# Nanobody design against a Nematostella vectensis SCP domain-containing protein

Target, the SCP domain-containing protein: MEDDSFNGVKGRGGQQDNSRYDSIDKKKNKPSSSRATLELFQQQALDAHNYFRAFHGVKNLKWSHDLARGAQAWAEKLARERTLKHSTRERGEDGENLAMFTGKYESAGEEATNMWYEESAYYNFNRPGYQSNTGHFTQVVWKGTKELGLGRAKTPDGRLTFVVGRYRPSGNMLREFDNNVFPQQY

Starting nanobody, numbered sequentially like the target: QVQLQESGGGLVQAGGSLRLSCAASGRIDRIHAIGWFRQAPGTEREFVAAIIWYFGLTYYADSVKGRFTISIDKAKNTVYLQMNSLKPEDTAVYYCAARLPGTPPDEYNYWGQGTQVTVSS

A model of the two together, with the target as the first chain:
């Protein structure tokens, strides 16, 4: 079986300003928050997933900093090694999407999510199940998935951007497509 | 239905610039992407540039990278193609087209009527 669903699409260049929410008021009531403020990349990735999920009538994902840390570590490894390869032990039971493209580091959350979703054109909703070149799409819209985390890294020369998405619970369970992947609702 | 109307074509000398407009109306909420295509006499229609409506992500054919810029004004429901450093080879009828979610990237659902661009040497 060819593993085309795990290879990314060739990318394009891009630029975007970083916005930063600085920690400011340290009033004594600042909590030890597990809901750290999302950076722009993270917010854009989450919003893009939830934008597409709405087309399919499934609930929004929530960001997971735990998934994002794992995704970030893996993206950094892929960029150092210049290799687009799925993790195994590192992700445990979590789902994973990968993308690689030239440039576009600042917009990578939206770029990767769009690339993954465009596989929807090849999914036959009348024959639910794994289908070639659709596995990134089905993970993006998987009804049973609740949490998302992404990471991104560029190669040392700055030319390539790698994006890793992690999903919990994992999608793409072989006998569960008909209960988790639905047609677009217009 | 989505309706698309191009404007801004014309005659320009090589090295010059033009800006094309694509005004969208109807079910704007259904548009995933707007693309520009061109066709010269005796040739097949070819992709020029595309923009993803919601995200503003852009894509270009190699032959126009660095010279053409696609952009969107969502308040006016209008997509622009700024064409700089024009060459006689850019002479064509230019079409805008709209693609719905779930269609292949090379298959567009709605097309405008086209606007002529002529670049004289």
């Amino acid at each position: 079986m060819e593993d085309d669903s795990f290879n990314g699409v060739k990318g394009r260049g891009g630029q975007q300003d970083n916005s930063r929410y600085d920690s400011i008021d340290k009033k004594k009531n600042k909590p030890s928050s597990s809901r750290a403020t999302l950076e722009l990349f993270q917010q854009q990735a989450l919003d893009a997933h939830n934008y597409f999920r709405a087309f399919h009538g499934v609930k929004n994902l929530k960001w997971s900093h735990d998934l994002a840390r794992g995704a970030q570590a893996w993206a950094e490894k892929l960029a150092r090694e210049r290799t687009l390869k799925h993790s195994t032990r590192e992700r445990g039971e979590d789902g994973e999407n990968l993308a690689m493209f030239t440039g576009k580091y600042e917009s990578a959350g939206e770029e990767a999510t769009n690339m993954w979703y465009e596989e929807s054109a090849y999914y036959n909703f009348n024959r639910p199940g794994y289908q070639s070149n659709t596995g990134h799409f089905t993970q993006v819209v998987w009804k049973g998935t609740k949490e998302l985390g992404l990471g991104r890294a560029k190669t040392p020369d700055g030319r390539l951007t790698f994006v890793v998405g992690r999903y919990r619970p994992s999608g793409n369970m072989l006998r569960e497509f008909d209960n988790n992947v639905f047609p677009q609702q217009y | 239905q989505v309706q698309l109307q191009e404007s801004g074509g014309g005659l320009v000398q090589a090295g010059g610039s033009l800006r094309l407009s694509c005004a969208a109306s109807g079910r704007i909420d259904r548009i995933h992407a707007i693309g520009w295509f061109r066709q010269a006499p005796g040739t097949e229609r070819e992709f020029v540039a595309a923009i993803i409506w919601y995200f503003g992500l852009t894509y270009y054919a190699d032959s126009v990278k660095g010279r053409f810029t696609i952009s969107i004004d969502k308040a006016k429901n209008t997509v622009y193609l700024q064409m700089n450093s024009l060459k006689p080879e850019d002479t064509a009828v230019y079409y805008c087209a709209a693609r719905l979610p779930g269609t292949p990237p090379d298959e567009y659902n709605y097309w405008g009527q086209g606007t002529q661009v002529t670049v004289s040497s």

All structures and binding outcomes here are computed predictions, not measurements.

## Trial 1: tyrosine 59 to tryptophan, proline 101 to lysine

In the binder's CDR2, Tyr59 rests against target Arg12 and Glu111. In CDR3, Pro101 lies on target Phe55 and forms a backbone hydrogen bond to target Tyr186.

This variant is predicted to bind far more weakly than the starting design, which remains the working design. No reliable pose emerges. The larger ring may fit poorly, or lysine may be ill suited to an aromatic patch.

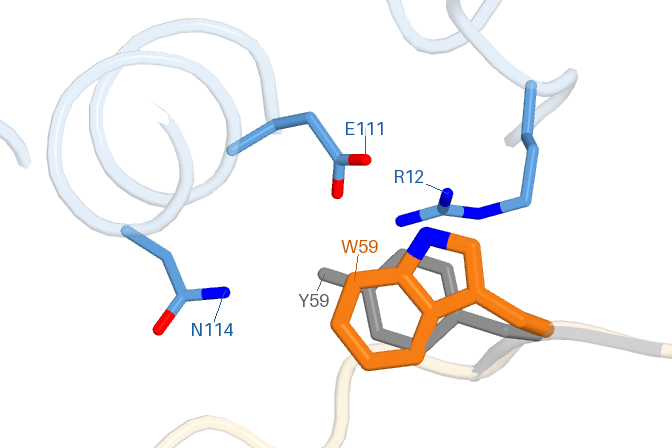
Tyrosine 59 to tryptophan, overlaid on the earlier pose near Arg12, Glu111 and Asn114, with the old side chain gray, the new one orange and target residues blue. Only one of the repeated predictions is pictured each time, with dashes for its possible hydrogen bonds; some don't hold up in repeat predictions, and the text doesn't count them.

## Trial 2: isoleucine 52 to histidine, phenylalanine 55 to tyrosine, arginine 99 to asparagine, glycine 102 to asparagine

Binder Phe55 nestles among target Ala48, Tyr51, Phe52 and Glu110, and Arg99 forms a salt bridge with target Glu118. Ile52 only grazes target Asn114 and Glu118, and Gly102 the area around target Tyr117.

Predicted association is strongly disfavored relative to the working design. The binder cannot be placed with confidence. Losing the positive charge at 99 is one plausible cause among several.

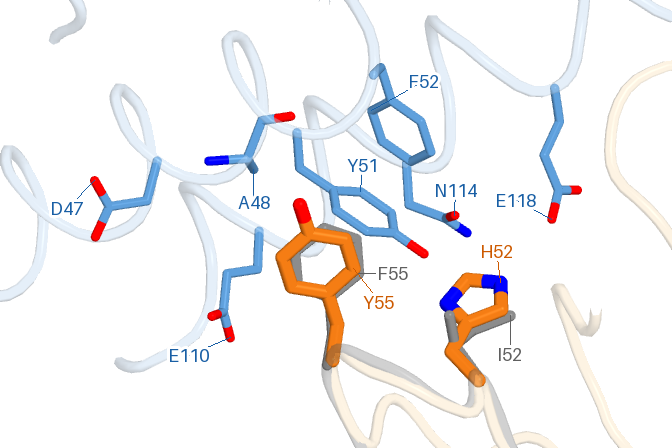
Phenylalanine 55 to tyrosine and isoleucine 52 to histidine, overlaid on the earlier pose near target Tyr51, Phe52 and Asn114.

## Trial 3: tyrosine 59 to glycine

This substitution removes the ring that meets target Arg12 and Glu111.

The binder is expected to form a far weaker interaction than the working design does, and it has no dependable pose. The tyrosine probably supplies needed contact surface, and glycine may also loosen the strand.

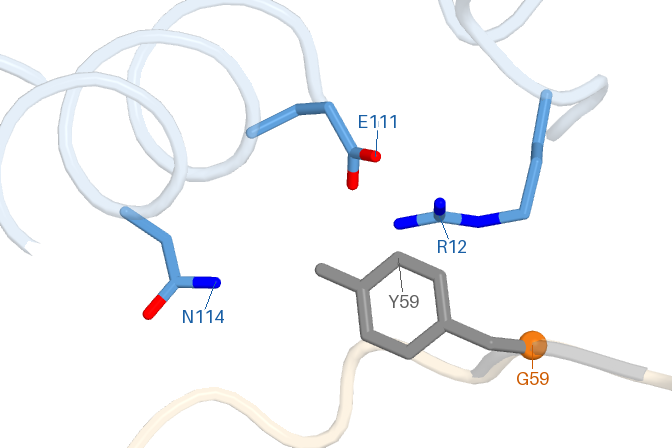
Tyrosine 59 to glycine, overlaid on the earlier pose near target Arg12, Glu111 and Asn114.

## Trial 4: histidine 32 to asparagine, leucine 57 to tyrosine, proline 101 to isoleucine, proline 105 to alanine

His32, in CDR1, touches target Phe52 and hydrogen-bonds to target Asn114 and Glu118. Leu57 leans on target Glu110 and Glu111, Pro101 meets target Phe55 and Tyr186, and Pro105 skims target Glu118 and Tyr122.

This binder is predicted to bind much more weakly than the working design. Without a credible pose, the cause stays open, though asparagine may be too short to replace the histidine.

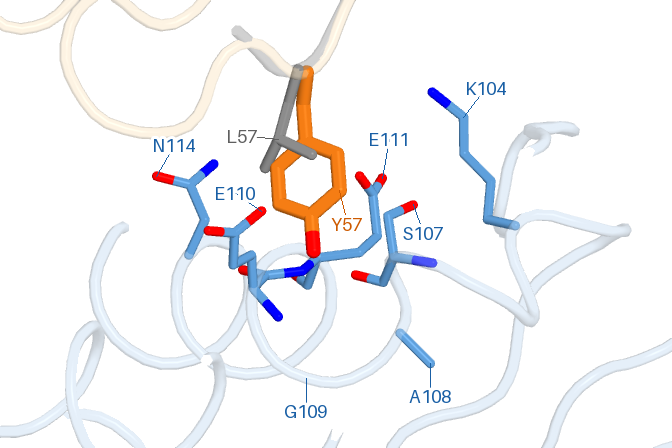
Leucine 57 to tyrosine, overlaid on the earlier pose near target Glu110, Glu111 and Asn114.

## Trial 5: tyrosine 54 to phenylalanine, leucine 57 to isoleucine, tyrosine 59 to arginine, arginine 99 to histidine

Binder Tyr54 sits against target Tyr51. Leu57 and Tyr59 share target Glu111, and Arg99 pairs with target Glu118.

The variant is expected to show weaker binding than the working design. In a shifted pose, Phe54 and Ile57 keep their predecessors' partners, but Arg59 and His99 find no lasting contact. Those losses probably outweigh small gains elsewhere.

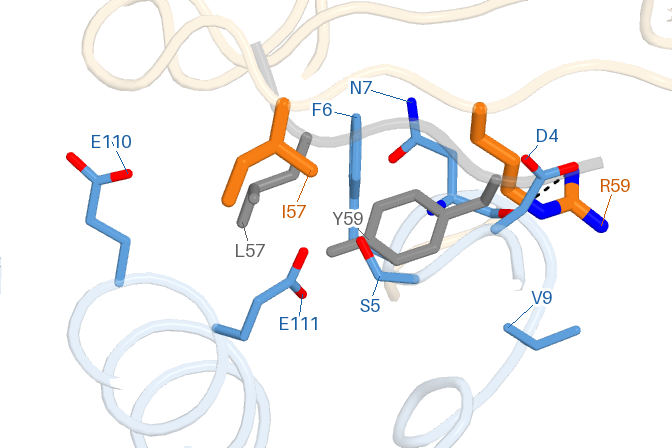
Tyrosine 59 to arginine and leucine 57 to isoleucine, with target Phe6, Glu110 and Glu111.

## Trial 6: proline 105 to arginine

Pro105, in CDR3, makes only glancing contact with target Glu118 and Tyr122.

With arginine here, predicted association is favored, and this becomes the working design. The pose shifts, and Arg105 forms a salt bridge with target Glu118 while lying against target Phe6. A long, positive side chain seems to reach an acid that proline could not use.

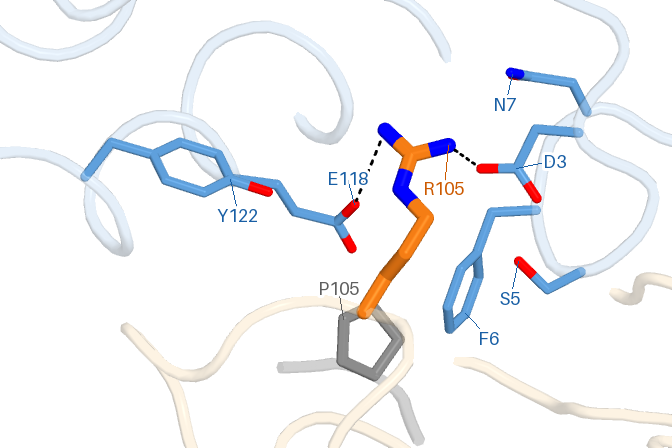
Proline 105 to arginine, with target Phe6, Glu118 and Tyr122.

## Trial 7: phenylalanine 55 to glutamate

The binder's Phe55 occupies the patch formed by target Ala48, Tyr51, Phe52 and Glu110.

Carrying glutamate, the binder forms a far weaker predicted interaction than the working design. No trustworthy pose remains. A carboxylate is probably costly to bury on this largely nonpolar surface, especially beside target Glu110.

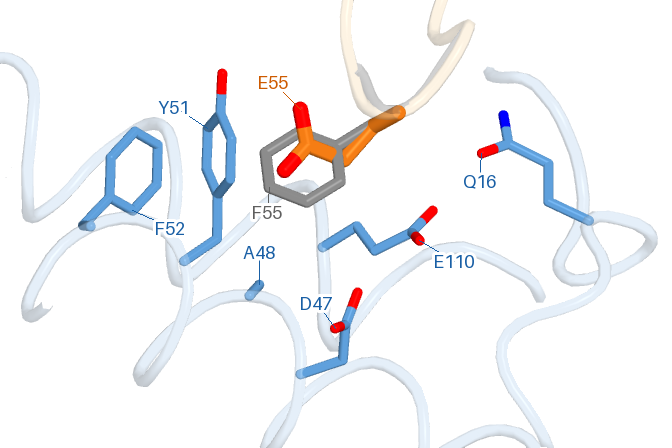
Phenylalanine 55 to glutamate, overlaid on the earlier pose near target Ala48, Tyr51, Phe52 and Glu110.

## Trial 8: isoleucine 31 to methionine, leucine 57 to isoleucine

Ile31, in CDR1, brushes target Tyr51, while Leu57 contacts target Glu110 and Glu111.

This binder is predicted to bind more strongly than the working design, so both substitutions carry forward. Met31 forms a backbone hydrogen bond to target Tyr51, and Ile57 keeps the same partners. As the pose moves, His32 gains packing on target Tyr117 and Glu118, and Tyr59 hydrogen-bonds to target Asn114. This seating apparently outweighs the loss of the Arg105 salt bridge.

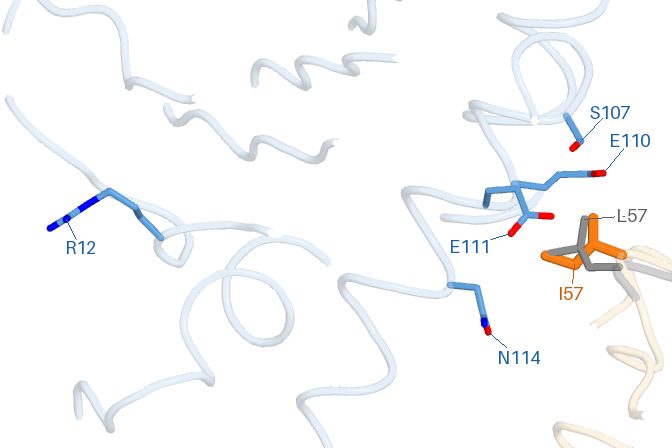
Leucine 57 to isoleucine, with target Glu110, Glu111 and Asn114.

## Trial 9: isoleucine 57 to leucine

Ile57 lies along target Glu110 and Glu111, and this substitution restores the original residue.

The leucine variant is expected to bind on par with the working design, which keeps isoleucine. Leucine touches the same glutamates despite a pose shift. The two isomers appear interchangeable, which points to Met31 as the source of the previous gain.

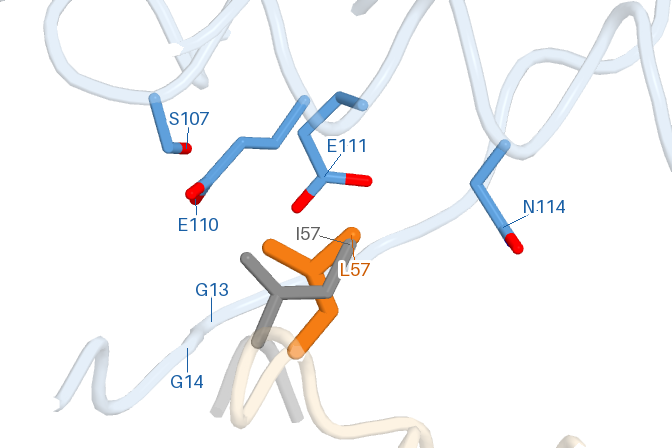
Isoleucine 57 to leucine, with target Glu110, Glu111 and Asn114.

## Trial 10: tyrosine 54 to histidine, arginine 99 to phenylalanine

Tyr54 contacts target Tyr51, and Arg99 supplies a counter-charge to target Glu118.

Modelled association is heavily disfavored relative to the working design, with no convincing pose. Phenylalanine cannot form the salt bridge, a likely cost, although the smaller ring at 54 may contribute.

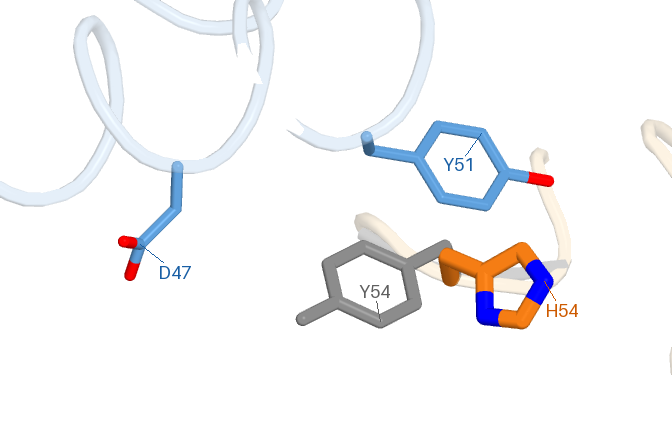
Tyrosine 54 to histidine, overlaid on the earlier pose near target Asp47 and Tyr51.

## Trial 11: tyrosine 59 to proline

In the working design, Tyr59 hydrogen-bonds to target Glu111 and Asn114.

Carrying proline, the binder is predicted to form a weaker interaction. The pose shifts and Pro101 picks up target Gln184, but Pro59 holds no stable contact. The missing tyrosine contacts probably account for the decline, though they do not explain why glycine fared worse.

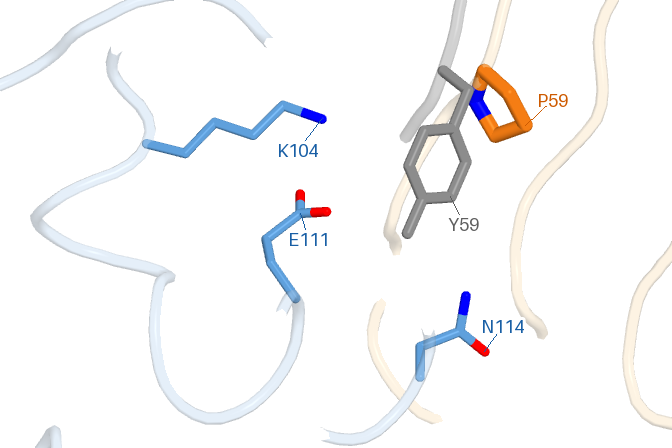
Tyrosine 59 to proline, with target Lys104, Glu111 and Asn114.

## Trial 12: histidine 32 to phenylalanine

His32 lies against target Phe52, Tyr117 and Glu118 and hydrogen-bonds to target Asn114.

This binder is computed to bind far more weakly than the working design. Phe32 touches only target Tyr51 and Phe52. The displaced binder regains the Arg105 salt bridge but loses contacts at Met31, Ile52 and Ile57. A ring alone seems insufficient here without a polar group for target Asn114.

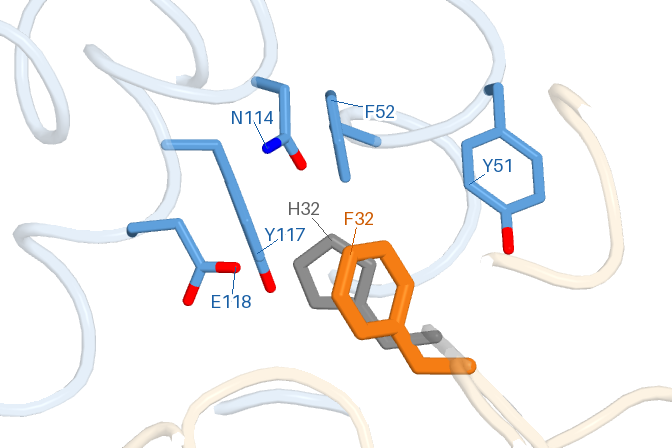
Histidine 32 to phenylalanine, with target Tyr51, Phe52, Asn114 and Glu118.

## Trial 13: arginine 30 to isoleucine, histidine 32 to tyrosine

Arg30, in CDR1, lies on target Tyr186 and hydrogen-bonds to its backbone. His32 links target Phe52, Asn114, Tyr117 and Glu118.

The variant is predicted to show weaker binding than the working design. Ile30 keeps the packing but not the hydrogen bond. Tyr32 hydrogen-bonds to target Asn114 and Glu118, which may explain a milder decline than with phenylalanine. Still, the pose shifts and the same contacts at Met31, Ile52 and Ile57 disappear, suggesting that the larger ring unseats them.

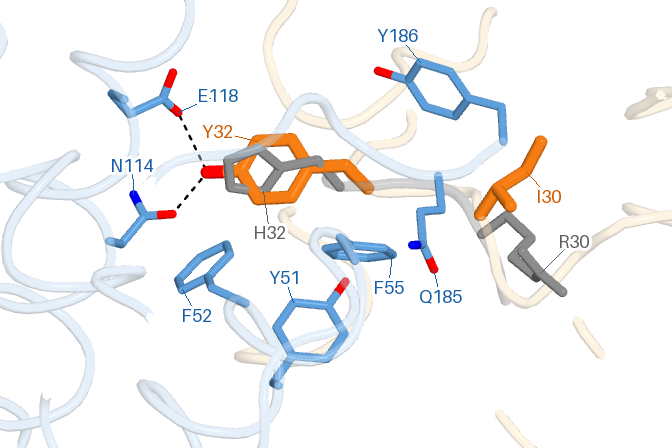
Histidine 32 to tyrosine and arginine 30 to isoleucine, with target Asn114, Glu118 and Tyr186.

## Trial 14: isoleucine 52 to valine, isoleucine 57 to leucine, proline 101 to isoleucine, glutamate 107 to lysine

Ile52 contacts target Asn114, and Ile57 target Glu110 and Glu111. Pro101 meets target Phe55, Tyr117 and Tyr186, with a backbone hydrogen bond to the last. Glu107 has no persistent partner.

Predicted association is favored over the working design, and all four substitutions carry forward. Ile101 covers target Phe55 and Tyr117 but releases Tyr186. Leu57 meets target Glu110 and Asn114, Val52 scarcely reaches Asn114, and Lys107 remains free.

In the shifted pose, Thr58 gains a backbone hydrogen bond to target Lys104 and Pro104 reaches target Tyr122, while Met31 loses its hydrogen bond and Tyr59 its bond to target Asn114. Nonpolar packing at 101 may help, as may added positive charge near an acidic surface, but neither is isolated.

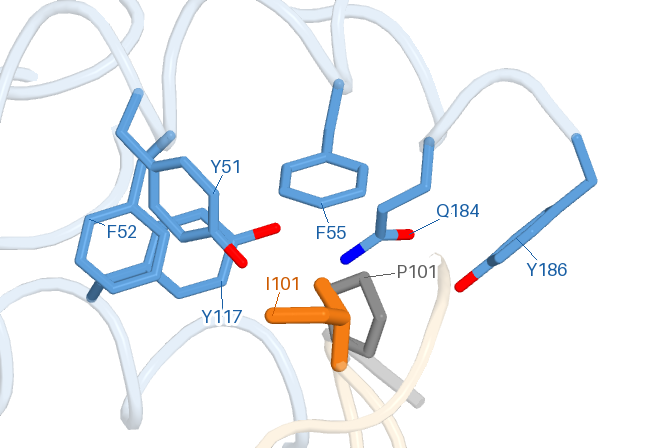
Proline 101 to isoleucine, with target Phe55, Tyr117 and Tyr186.

## Trial 15: tyrosine 59 to phenylalanine, proline 104 to threonine

Tyr59 both touches and hydrogen-bonds to target Glu111. Pro104 rests on target Ala121 and Tyr122.

The binder's expected interaction is far weaker than that of the working design, and its pose is unresolved. Either the lost hydroxyl or a more flexible CDR3 could be responsible.

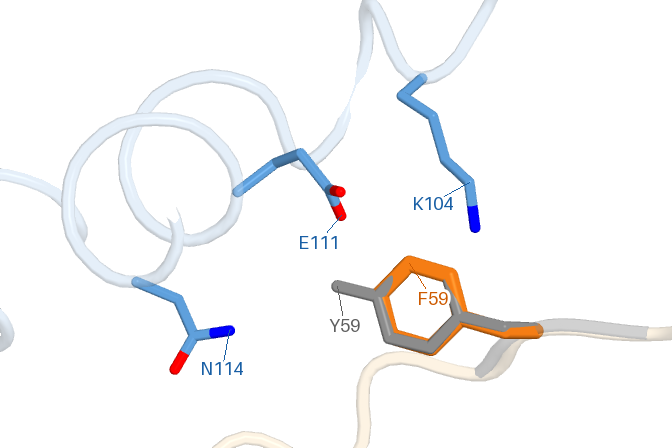
Tyrosine 59 to phenylalanine, overlaid on the earlier pose near target Lys104, Glu111 and Asn114.

## Trial 16: phenylalanine 55 to tyrosine, leucine 57 to glutamine

Binder Phe55 sits among target Ala48, Tyr51, Phe52 and Glu110, while Leu57 covers target Glu110 and Asn114.

This binder is predicted to bind much more weakly than the working design, with no reliable placement. Both substitutions add polarity where nonpolar groups were packing, which may be costly without new hydrogen bonds.

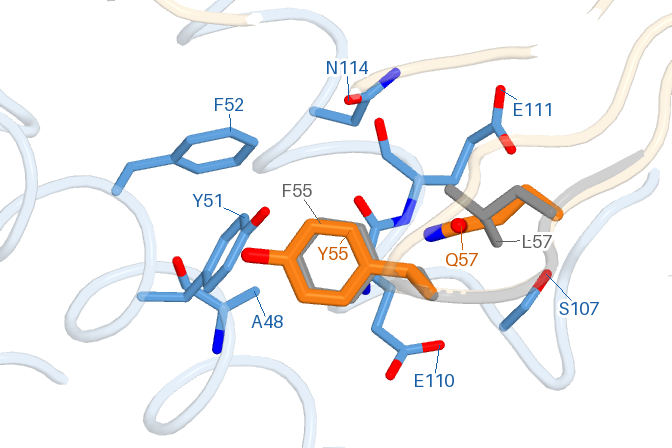
Phenylalanine 55 to tyrosine and leucine 57 to glutamine, overlaid on the earlier pose near target Phe52, Glu110 and Asn114.

## Trial 17: leucine 57 to phenylalanine, glycine 102 to methionine

Leu57 contacts target Glu110 and Asn114. Gly102 lightly touches target Tyr117, Ser120, Ala121 and Gln184.

The variant is expected to bind more weakly than the working design. Phe57 meets target Glu110 and Glu111, and Met102 reaches target His56, Tyr117, Ser120, Phe125 and Gln184. However, packing is lost between Arg30 and target Tyr186, His32 and target Glu118, and binder Phe55 and target Tyr51. The added bulk seems to push the binder away from established contacts.

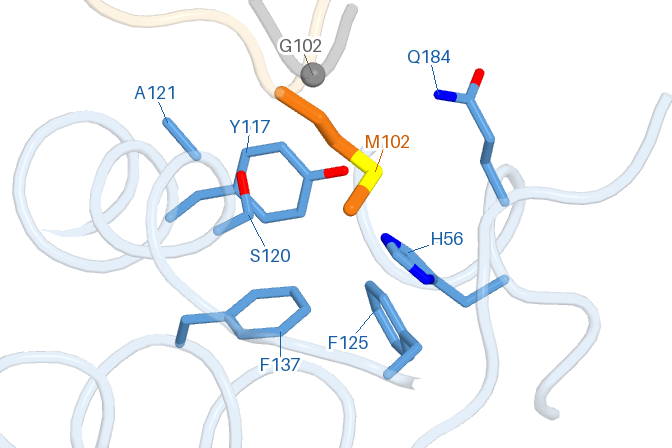
Glycine 102 to methionine, with target His56, Tyr117, Phe125 and Gln184.

## Trial 18: methionine 31 to isoleucine, isoleucine 34 to leucine, isoleucine 101 to proline, lysine 107 to glutamate

Met31 now only grazes target Tyr51, and Ile101 covers target Phe55 and Tyr117. Ile34 and Lys107 have no regular target contact.

Predicted association is strongly disfavored relative to the working design. Pro101 recovers target Tyr186 but leaves Tyr117, and the other new residues add no contact. His32 loses its packing on target Glu118, Thr58 its bond to target Lys104, and Pro104 its contact with target Tyr122. The three reversions may undo the improved seating, but Leu34 could also disturb the fold.

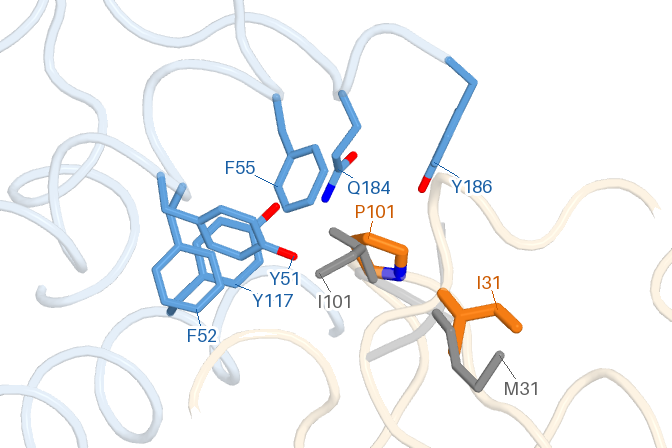
Isoleucine 101 to proline and methionine 31 to isoleucine, with target Tyr51, Phe55, Tyr117 and Tyr186.

## The final design

The best design comes from trial 14: QVQLQESGGGLVQAGGSLRLSCAASGRIDRMHAIGWFRQAPGTEREFVAAIVWYFGLTYYADSVKGRFTISIDKAKNTVYLQMNSLKPEDTAVYYCAARLIGTPRDKYNYWGQGTQVTVSS

It differs from the start at Met31, Val52, Ile101, Arg105 and Lys107. It has a confidently modelled interface and is predicted to bind far more strongly than the starting nanobody.

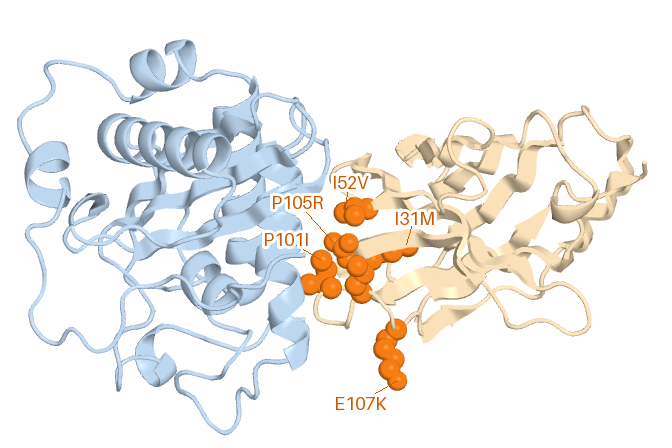
The final complex, with the target pale blue, the binder pale orange and side chains that differ from the start as orange spheres.

## What the target wants

The predictions favor nonpolar side chains on the target's aromatic patches: binder Phe55 against target Ala48, Tyr51 and Phe52, Tyr54 against target Tyr51, and Ile101 against target Phe55 and Tyr117. Leucine or isoleucine suits position 57 beside target Glu110, and Pro104 covers target Ala121 and Tyr122.

The polar sites favor a compact, hydrogen-bonding His32 for target Asn114, and Tyr59 for target Glu111. Target Glu118 favors positive charge, forming salt bridges with both Arg99 and Arg105 in the final design. Methionine appears useful at 31, perhaps indirectly, while the separate worth of Val52 and Lys107 is unknown.

The predictions argue against an acid at 55, phenylalanine at 32 and replacing Tyr59. More tentatively, since these changes come only in combination, they disfavor losing Arg99, adding polarity at 55 or 57, and adding bulk at 57 or 102.